Changing a minibinder against a Dysgonomonas peptidase C39 protein

The target is a peptidase C39 domain-containing protein from the bacterium Dysgonomonas, and the sequence used here may be just one domain of it. The site combines strand residues, both nonpolar and polar, with loops that carry several charges. All structures and effects on binding below are computed rather than measured, and they may be mistaken.

Target sequence: MKASHFYIVNLVSSFLSARNIVHNRNVLKVQYEFEPKKSSIVTIANLLKDYDLQSRTYLADFDTLQKERKNAFLHLRISDGRFVMLKNISTDGNVTFFDPVINKNIQISKPAFLKLWSNVVIYSNESVVKSSNKKCEKVRS

Starting binder, a helical protein of 64 residues: NYTLEDLEMLAKSFGGEEEFAALAQEVREAERNGAPPKEIRRMAREFLRAIAEYFGIEPTAAFQ

Predicted structure:
């Protein structure tokens, strides 16, 4: 099955909506169409910057993910890699995420999630002073 | 642990497929030539580290 050409647009639009950030999906689509590396973390980061959102990408374990109580993007081992939006992790470890390719919330068990999750997570927050001296803001290759 | 397929997927998903193509090929050739599993794991670990440094990806305490 082919992935949607515009699933990254759906993903970012859903994230902005969840944060109550006003946006125009057609503007996002145009911005996306100018990105040279379409379905990539660089594209997500660039789209979010127009809404004053900084993104930080981490290699994390499940305990870290479960302790953080904020919306995040996850990278899953589906097809060539798929970004989804974390919605909730229950105390029992059941994970709910929004899959922008099928436009649905999906709930799976912790063991099933751990088989899919690449351990890559992206947190996006309003601009703040960074404590790291890495050059993560300028990843645009 | 990440397989070569995982690492190629990460590089592509992060927007660096072309930048890491030579490194991916080096690991693939080592596998094809029967390099010991310990050597393949070392190469994979270095590949992941290179990806993380290039894209500014920070490991959490669980990965340090």
């Amino acid at each position: 099955m082919k992935a949607s050409h515009f699933y990254i647009v759906n993903l970012v639009s859903s994230f902005l909506s969840a944060r109550n950030i006003v946006h125009n999906r057609n503007v996002l689509k145009v911005q996306y169409e100018f990105e040279p590396k379409k379905s990539s973390i660089v594209t997500i980061a660039n789209l979010l910057k127009d809404y004053d959102l900084q993104s930080r990408t981490y290699l994390a374990d499940f305990d870290t993910l479960q302790k953080e109580r904020k919306n995040a993007f996850l990278h899953l081992r589906i097809s060539d890699g798929r970004f989804v939006m974390l919605k909730n992790i229950s105390t029992d470890g059941n994970v709910t995420f929004f899959d922008p390719v099928i436009n649905k919330n999906i709930q799976i068990s912790k063991p099933a999630f751990l088989k899919l999750w690449s351990n890559v997570v992206i947190y996006s927050n309003e601009s703040v002073v960074k404590s790291s001296n890495k050059k993560c803001e300028k990843v645009r290759s | 642990n990440y397989t070569l397929e995982d690492l190629e997927m990460l590089a592509k998903s992060f927007g660096g497929e072309e930048e890491f193509a030579a490194l991916a090929q080096e690991v693939r050739e080592a596998e094809r030539n029967g390099a010991p599993p310990k050597e393949i794991r070392r190469m994979a670990r270095e590949f992941l580290r290179a990806i993380a440094e290039y894209f500014g990806i920070e490991p959490t305490a669980a990965f340090q």

In the starting model, the binder's first helix lies against target I41, H75, F83 and the loop from R77 to G81. The binder's tail, from I57 onward, runs alongside the target strand from R56 to A60. Each mutant is made from the best design so far and compared with it, and its changes are carried forward only if it comes out ahead.

The first mutant combines Y54W and E58D, and the modelled interface deteriorates. Binder position 54, in the third helix, makes no lasting contact with either ring. Binder E58 forms a salt bridge with target R56, rests against Y58 and shares backbone hydrogen bonds with T57 and L59. Aspartate keeps the charge but is one carbon shorter, and it only grazes T57 and Y58, while binder T60 also loses part of its hold on the strand. Lost reach is a plausible cause, though Y54W may contribute. Both changes are dropped.

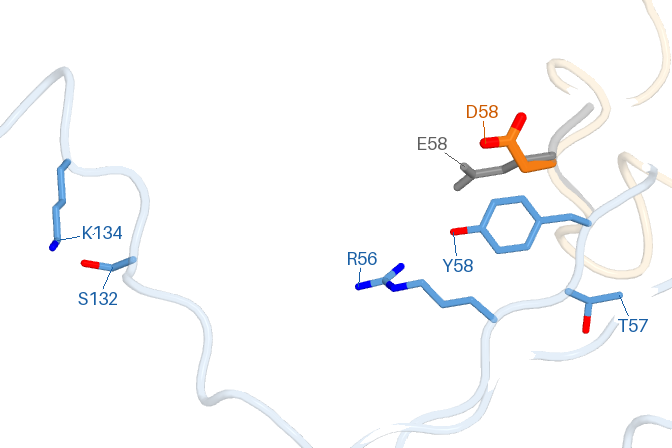
E58D near target R56, T57 and Y58, with the old side chain in gray, the new one in orange and the target's residues in blue. Here and below, any dashes link polar atoms that lie close in one sampled model; the text counts only contacts that most of the models share.

G16W is predicted to diminish binding sharply. Binder G16, at the start of the second helix, only brushes target K37, and with tryptophan there the binder can no longer be placed reliably. So slight a contact hardly explains the result. The turn between the helices may need glycine's flexibility or lack room for a large ring.

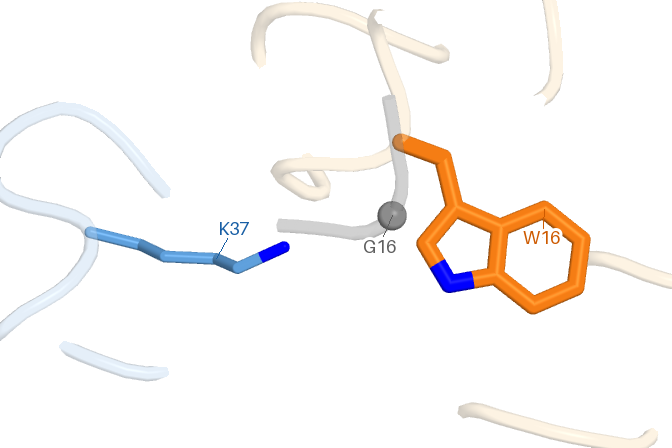
G16W beside target K37.

With I57D, computed binding goes down steeply. Binder I57 lies in the tail against target T57, Y58 and L59, whereas the aspartate mutant has no dependable bound position. The change probably removes nonpolar cover from the strand and puts a charge where shedding water is costly.

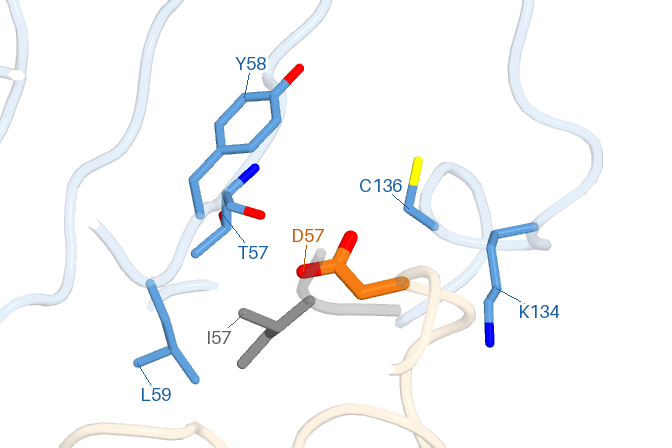
I57D, laid onto the earlier design's pose, with target T57, Y58 and L59.

Y2V is computed to be unfavorable. Near the binder's amino terminus, Y2 makes a hydrogen bond to the backbone of target S118. Valine is much shorter, has no hydroxyl and keeps no consistent contact, which suggests that a long side chain with a polar tip is useful at this edge of the site.

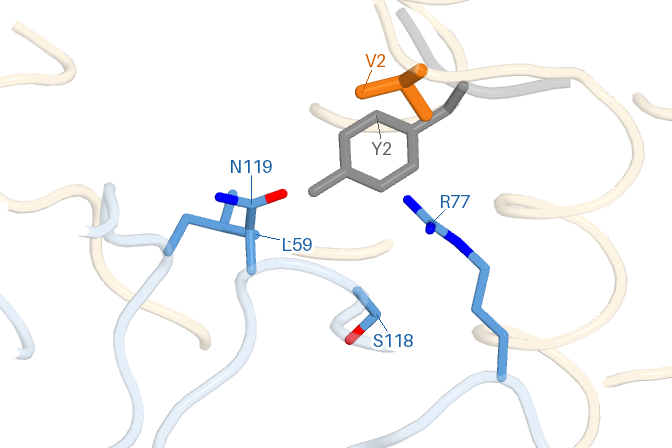
Y2V with target L59, R77, S118 and N119.

The G15V mutant is far inferior by the score. Binder G15 sits in the loop after the first helix, where its backbone forms a hydrogen bond with target K37. With valine, the model settles on no convincing complex. Glycine can adopt backbone angles that a branched residue resists, so valine likely distorts the turn that presents this bond.

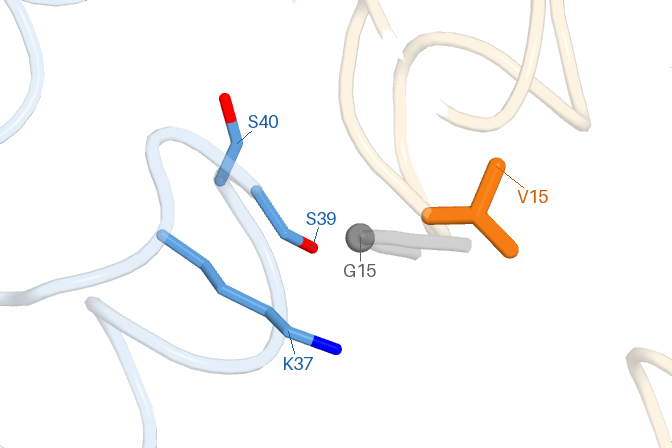
G15V near target K37, S39 and S40.

S13R makes the modelled interface deteriorate severely. Binder S13, at the end of the first helix, nestles against target H75 and F83 and makes hydrogen bonds to H75 and the backbones of I41 and D80. The arginine mutant cannot be positioned with any certainty. Its long, charged side chain is probably too much for this enclosed spot.

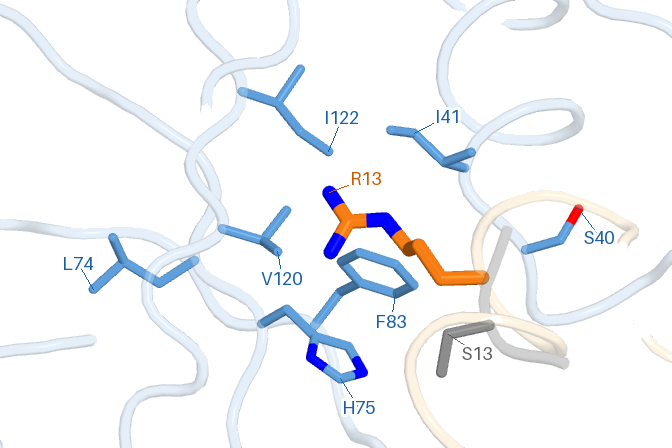
S13R, laid onto the earlier design's pose, among target I41, H75, F83 and V120.

Together, K12I and A62E are predicted to diminish binding. Binder K12, on the first helix, loses its salt bridge with target D80, and the isoleucine only skims S40. In the tail, A62 touches target D61 but glutamate does not, perhaps because the like charges repel, and binder F63 loses touch with target N119. Either change could be responsible.

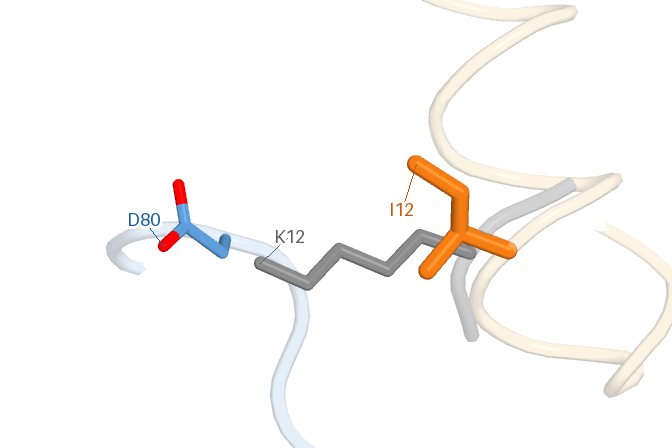
K12I beside target D80.

Pairing F14N with E19L sends computed binding far down. Binder F14, on the first helix, covers target I41 and V120, and binder E19, on the second, forms a salt bridge with target K37. The mutant yields no trustworthy bound arrangement. A polar group now replaces the ring at a greasy patch, and a neutral one replaces the lysine's partner. Both look costly, but their shares cannot be separated.

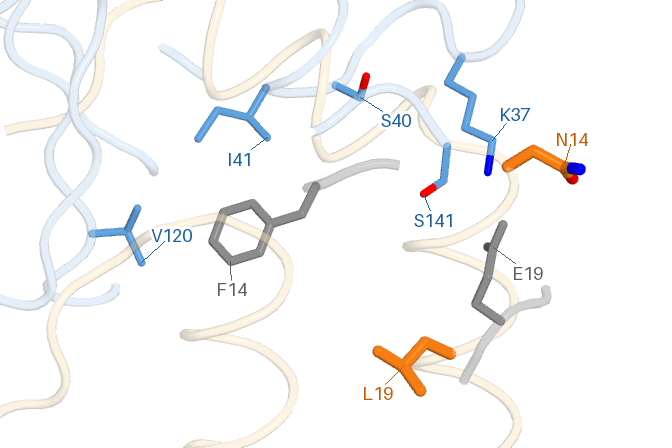
F14N and E19L, laid onto the earlier design's pose, with target K37, I41 and V120.

D6E with S13G is computed to be strongly unfavorable. On the first helix, glutamate preserves the salt bridge that binder D6 makes with target R77, though it fits less closely against it. Glycine at 13 keeps only the backbone bond to target I41, giving up H75, F83 and D80. These wider losses point toward position 13, although neither change is tested alone.

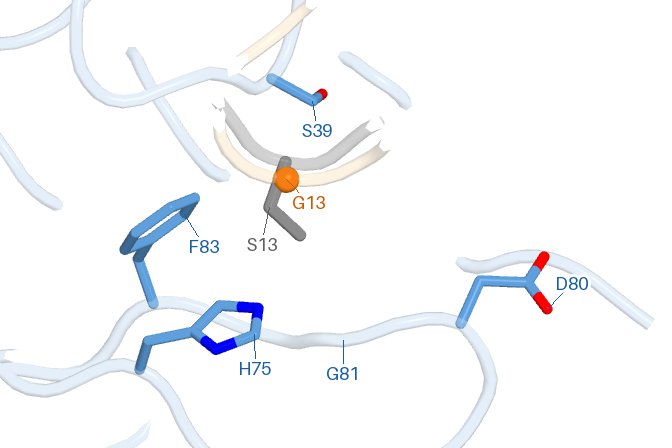
S13G with target H75, D80, G81 and F83.

A44R is predicted to boost binding. Binder position 44 lies in the third helix, and neither alanine nor arginine holds a contact with the target, so the contacts do not explain the gain. An effect on the binder's own fold or surface charge is possible. This mutant becomes the best design so far.

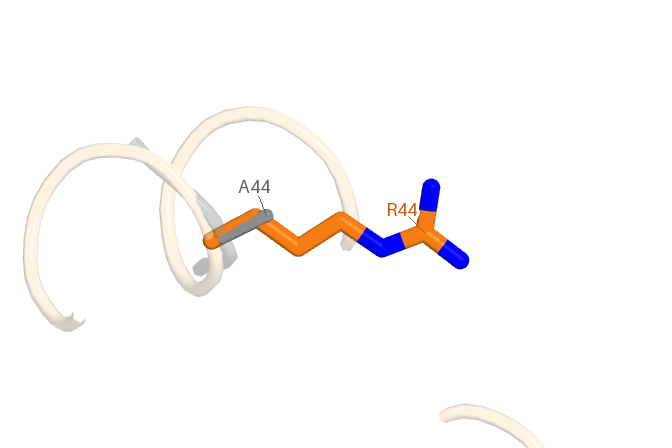
A44R, with no target residue close enough to be drawn.

On that background, F14L makes computed binding go down sharply. In the design carrying R44, binder F14 reaches target I41, F83 and V120, while leucine reaches only I41. Binder L10 now meets V120, apparently without making up the loss. With serine as its neighbor, the smaller side chain seems to leave this nonpolar patch underfilled, and F14 stays.

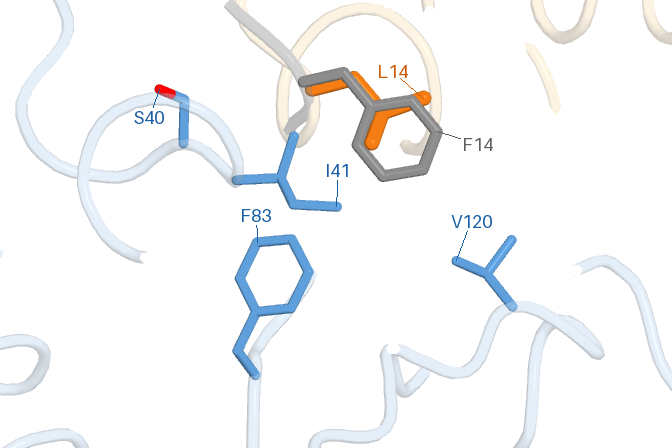
F14L with target I41, F83 and V120.

F63M leaves predicted binding about the same. Binder F63, near the tip of the tail, rests on target L59, A60 and N119. Methionine instead lies against target Y58, T64, E68 and Y123, and binder T60 trades target A60 for T64. The flexible side chain appears to find an alternative seat of similar value. The change is not kept.

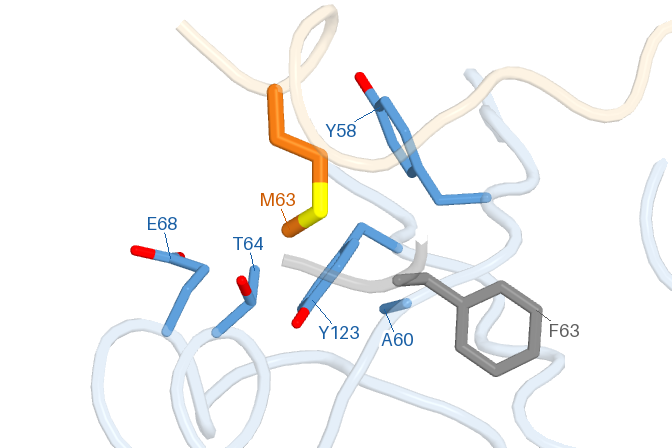
F63M, with the old binder laid onto the new pose, near target Y58, A60, T64, E68 and Y123.

With A61G, the modelled interface improves. Neither residue at this position in the binder's tail engages the target consistently. Binder S13 even loses its bond to the backbone of target D80, and binder T60 its contact with target A60, so the contacts offer no explanation. Glycine may let the tail lie with less strain. G61 joins R44 in the best design so far.

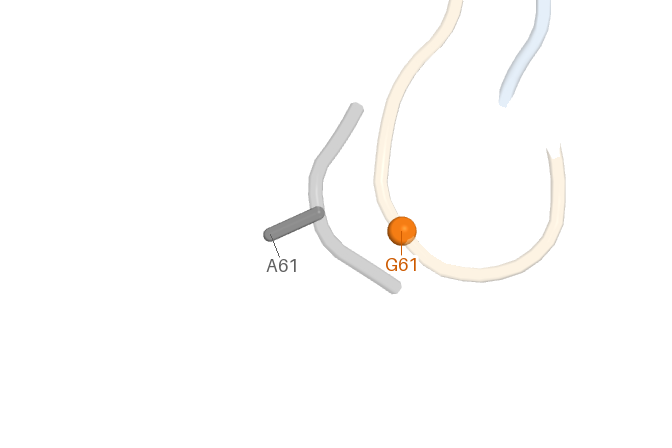
A61G, with no target residue near enough to be shown.

The mutant carrying S13N and F14L is superior by the score. In the preceding design, binder S13 bonds to target H75 and touches G81. Asparagine keeps both, lies against H75 and restores the bond to the D80 backbone. At 14, leucine gives up the ring's contacts with target H75, F83 and V120, but stays against I41 and adds a backbone bond to it. Binder L10 takes up H75 and V120, binder Y2 gains a hydrogen bond to target N119, and the salt bridge from binder K12 to target D80 disappears.

F14L alone was strongly unfavorable in the earlier prediction, so its effect seems to depend on its surroundings. The larger asparagine and smaller leucine may fit well as a pair. However, S13N is never tried alone, and G61 is also new since that comparison. Both changes enter the best design so far.

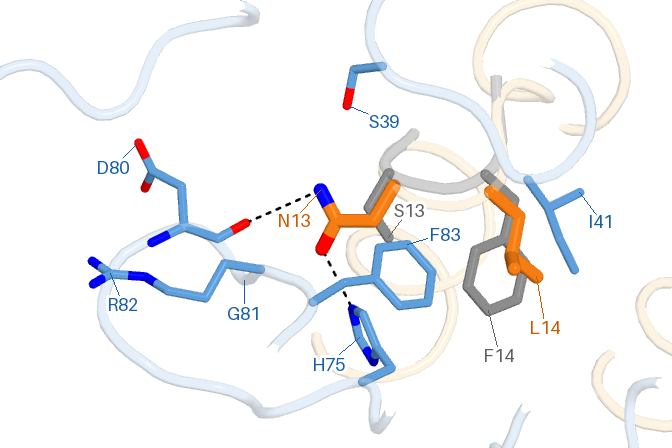
S13N and F14L with target I41, H75, D80, G81 and F83.

F63L is computed to be unfavorable. Leucine leaves the phenylalanine's place at target L59, A60 and N119 for Y58, T64 and Y123. Binder A62 picks up target Y58, while binder Y2 loses its bond to N119. Methionine made a similar move at no evident cost in an earlier design, so moving is not a sufficient explanation. The shorter leucine may suit the alternative seat less well, or the lost bond may matter. F63 stays.

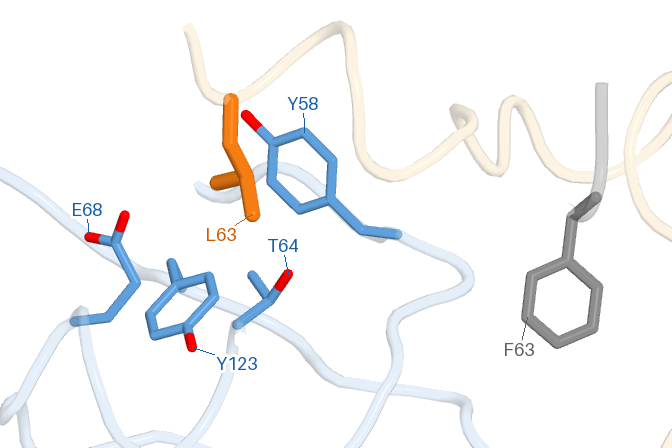
F63L, with the old binder laid onto the new pose, near target Y58, T64, E68 and Y123.

When P59F is combined with F63V, computed binding goes down. In the binder's tail, P59 only grazes target L59, and phenylalanine makes fuller contact with it. Valine at 63 keeps target L59 and A60 but falls short of N119. Binder T60 regains target A60 and binder A62 bonds to target D61, yet hydrogen bonds from Y2 to target N119 and from T60 to the target L59 backbone are lost. Those losses, or the removal of proline's rigidity, may outweigh the gains. Neither change is kept.

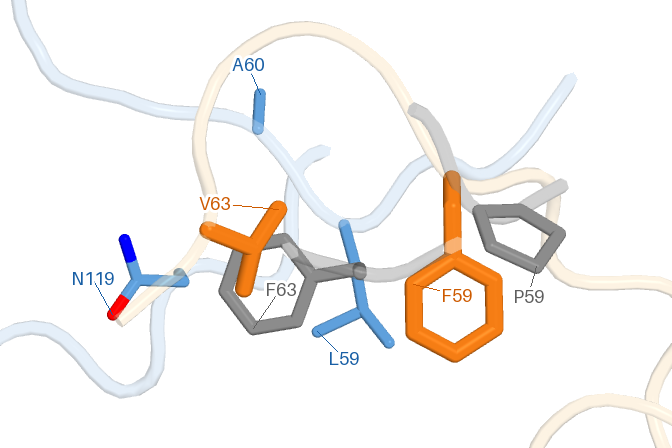
P59F and F63V, with the old binder laid onto the new pose, near target L59, A60 and N119.

The best design overall carries S13N, F14L, A44R and A61G. Its interface is modelled with confidence, and it is far superior to the start by the score.

Final binder: NYTLEDLEMLAKNLGGEEEFAALAQEVREAERNGAPPKEIRRMRREFLRAIAEYFGIEPTGAFQ

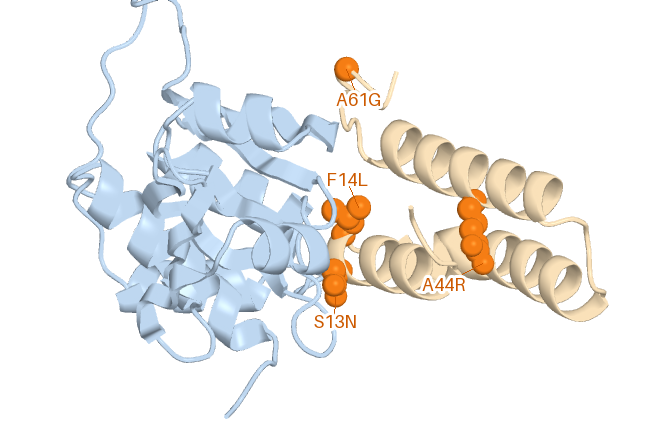
The whole final complex, with the target in pale blue, the binder in pale orange and the side chains that differ from the start as orange spheres.

For this target, the predictions favor a binder whose first helix fits around target I41, H75 and V120. Binder position 13 suits a compact hydrogen-bonding side chain, and position 14 a nonpolar one, supported by M9 and L10. Asparagine with leucine does best among the pairs tried, while serine fares much better with phenylalanine than with leucine. The favored designs also keep Y2 reaching toward target S118 and N119, and acidic residues at 6 and 19 facing target R77 and K37, though those acids are never changed alone.

Along the target strand, the models favor nonpolar I57, with L48 nearby at target L59, and backbone pairing through E58 and T60, with glutamate reaching target R56. Position 63 prefers phenylalanine, with methionine comparable in the design where it was tried. Arginine at 44 and glycine at 61 help for reasons the contacts do not reveal. The predictions argue against bulky replacements for the glycines at 15 and 16, arginine at 13, aspartate at 57 and valine at 2, and they suggest judging neighboring positions such as 13 and 14 together.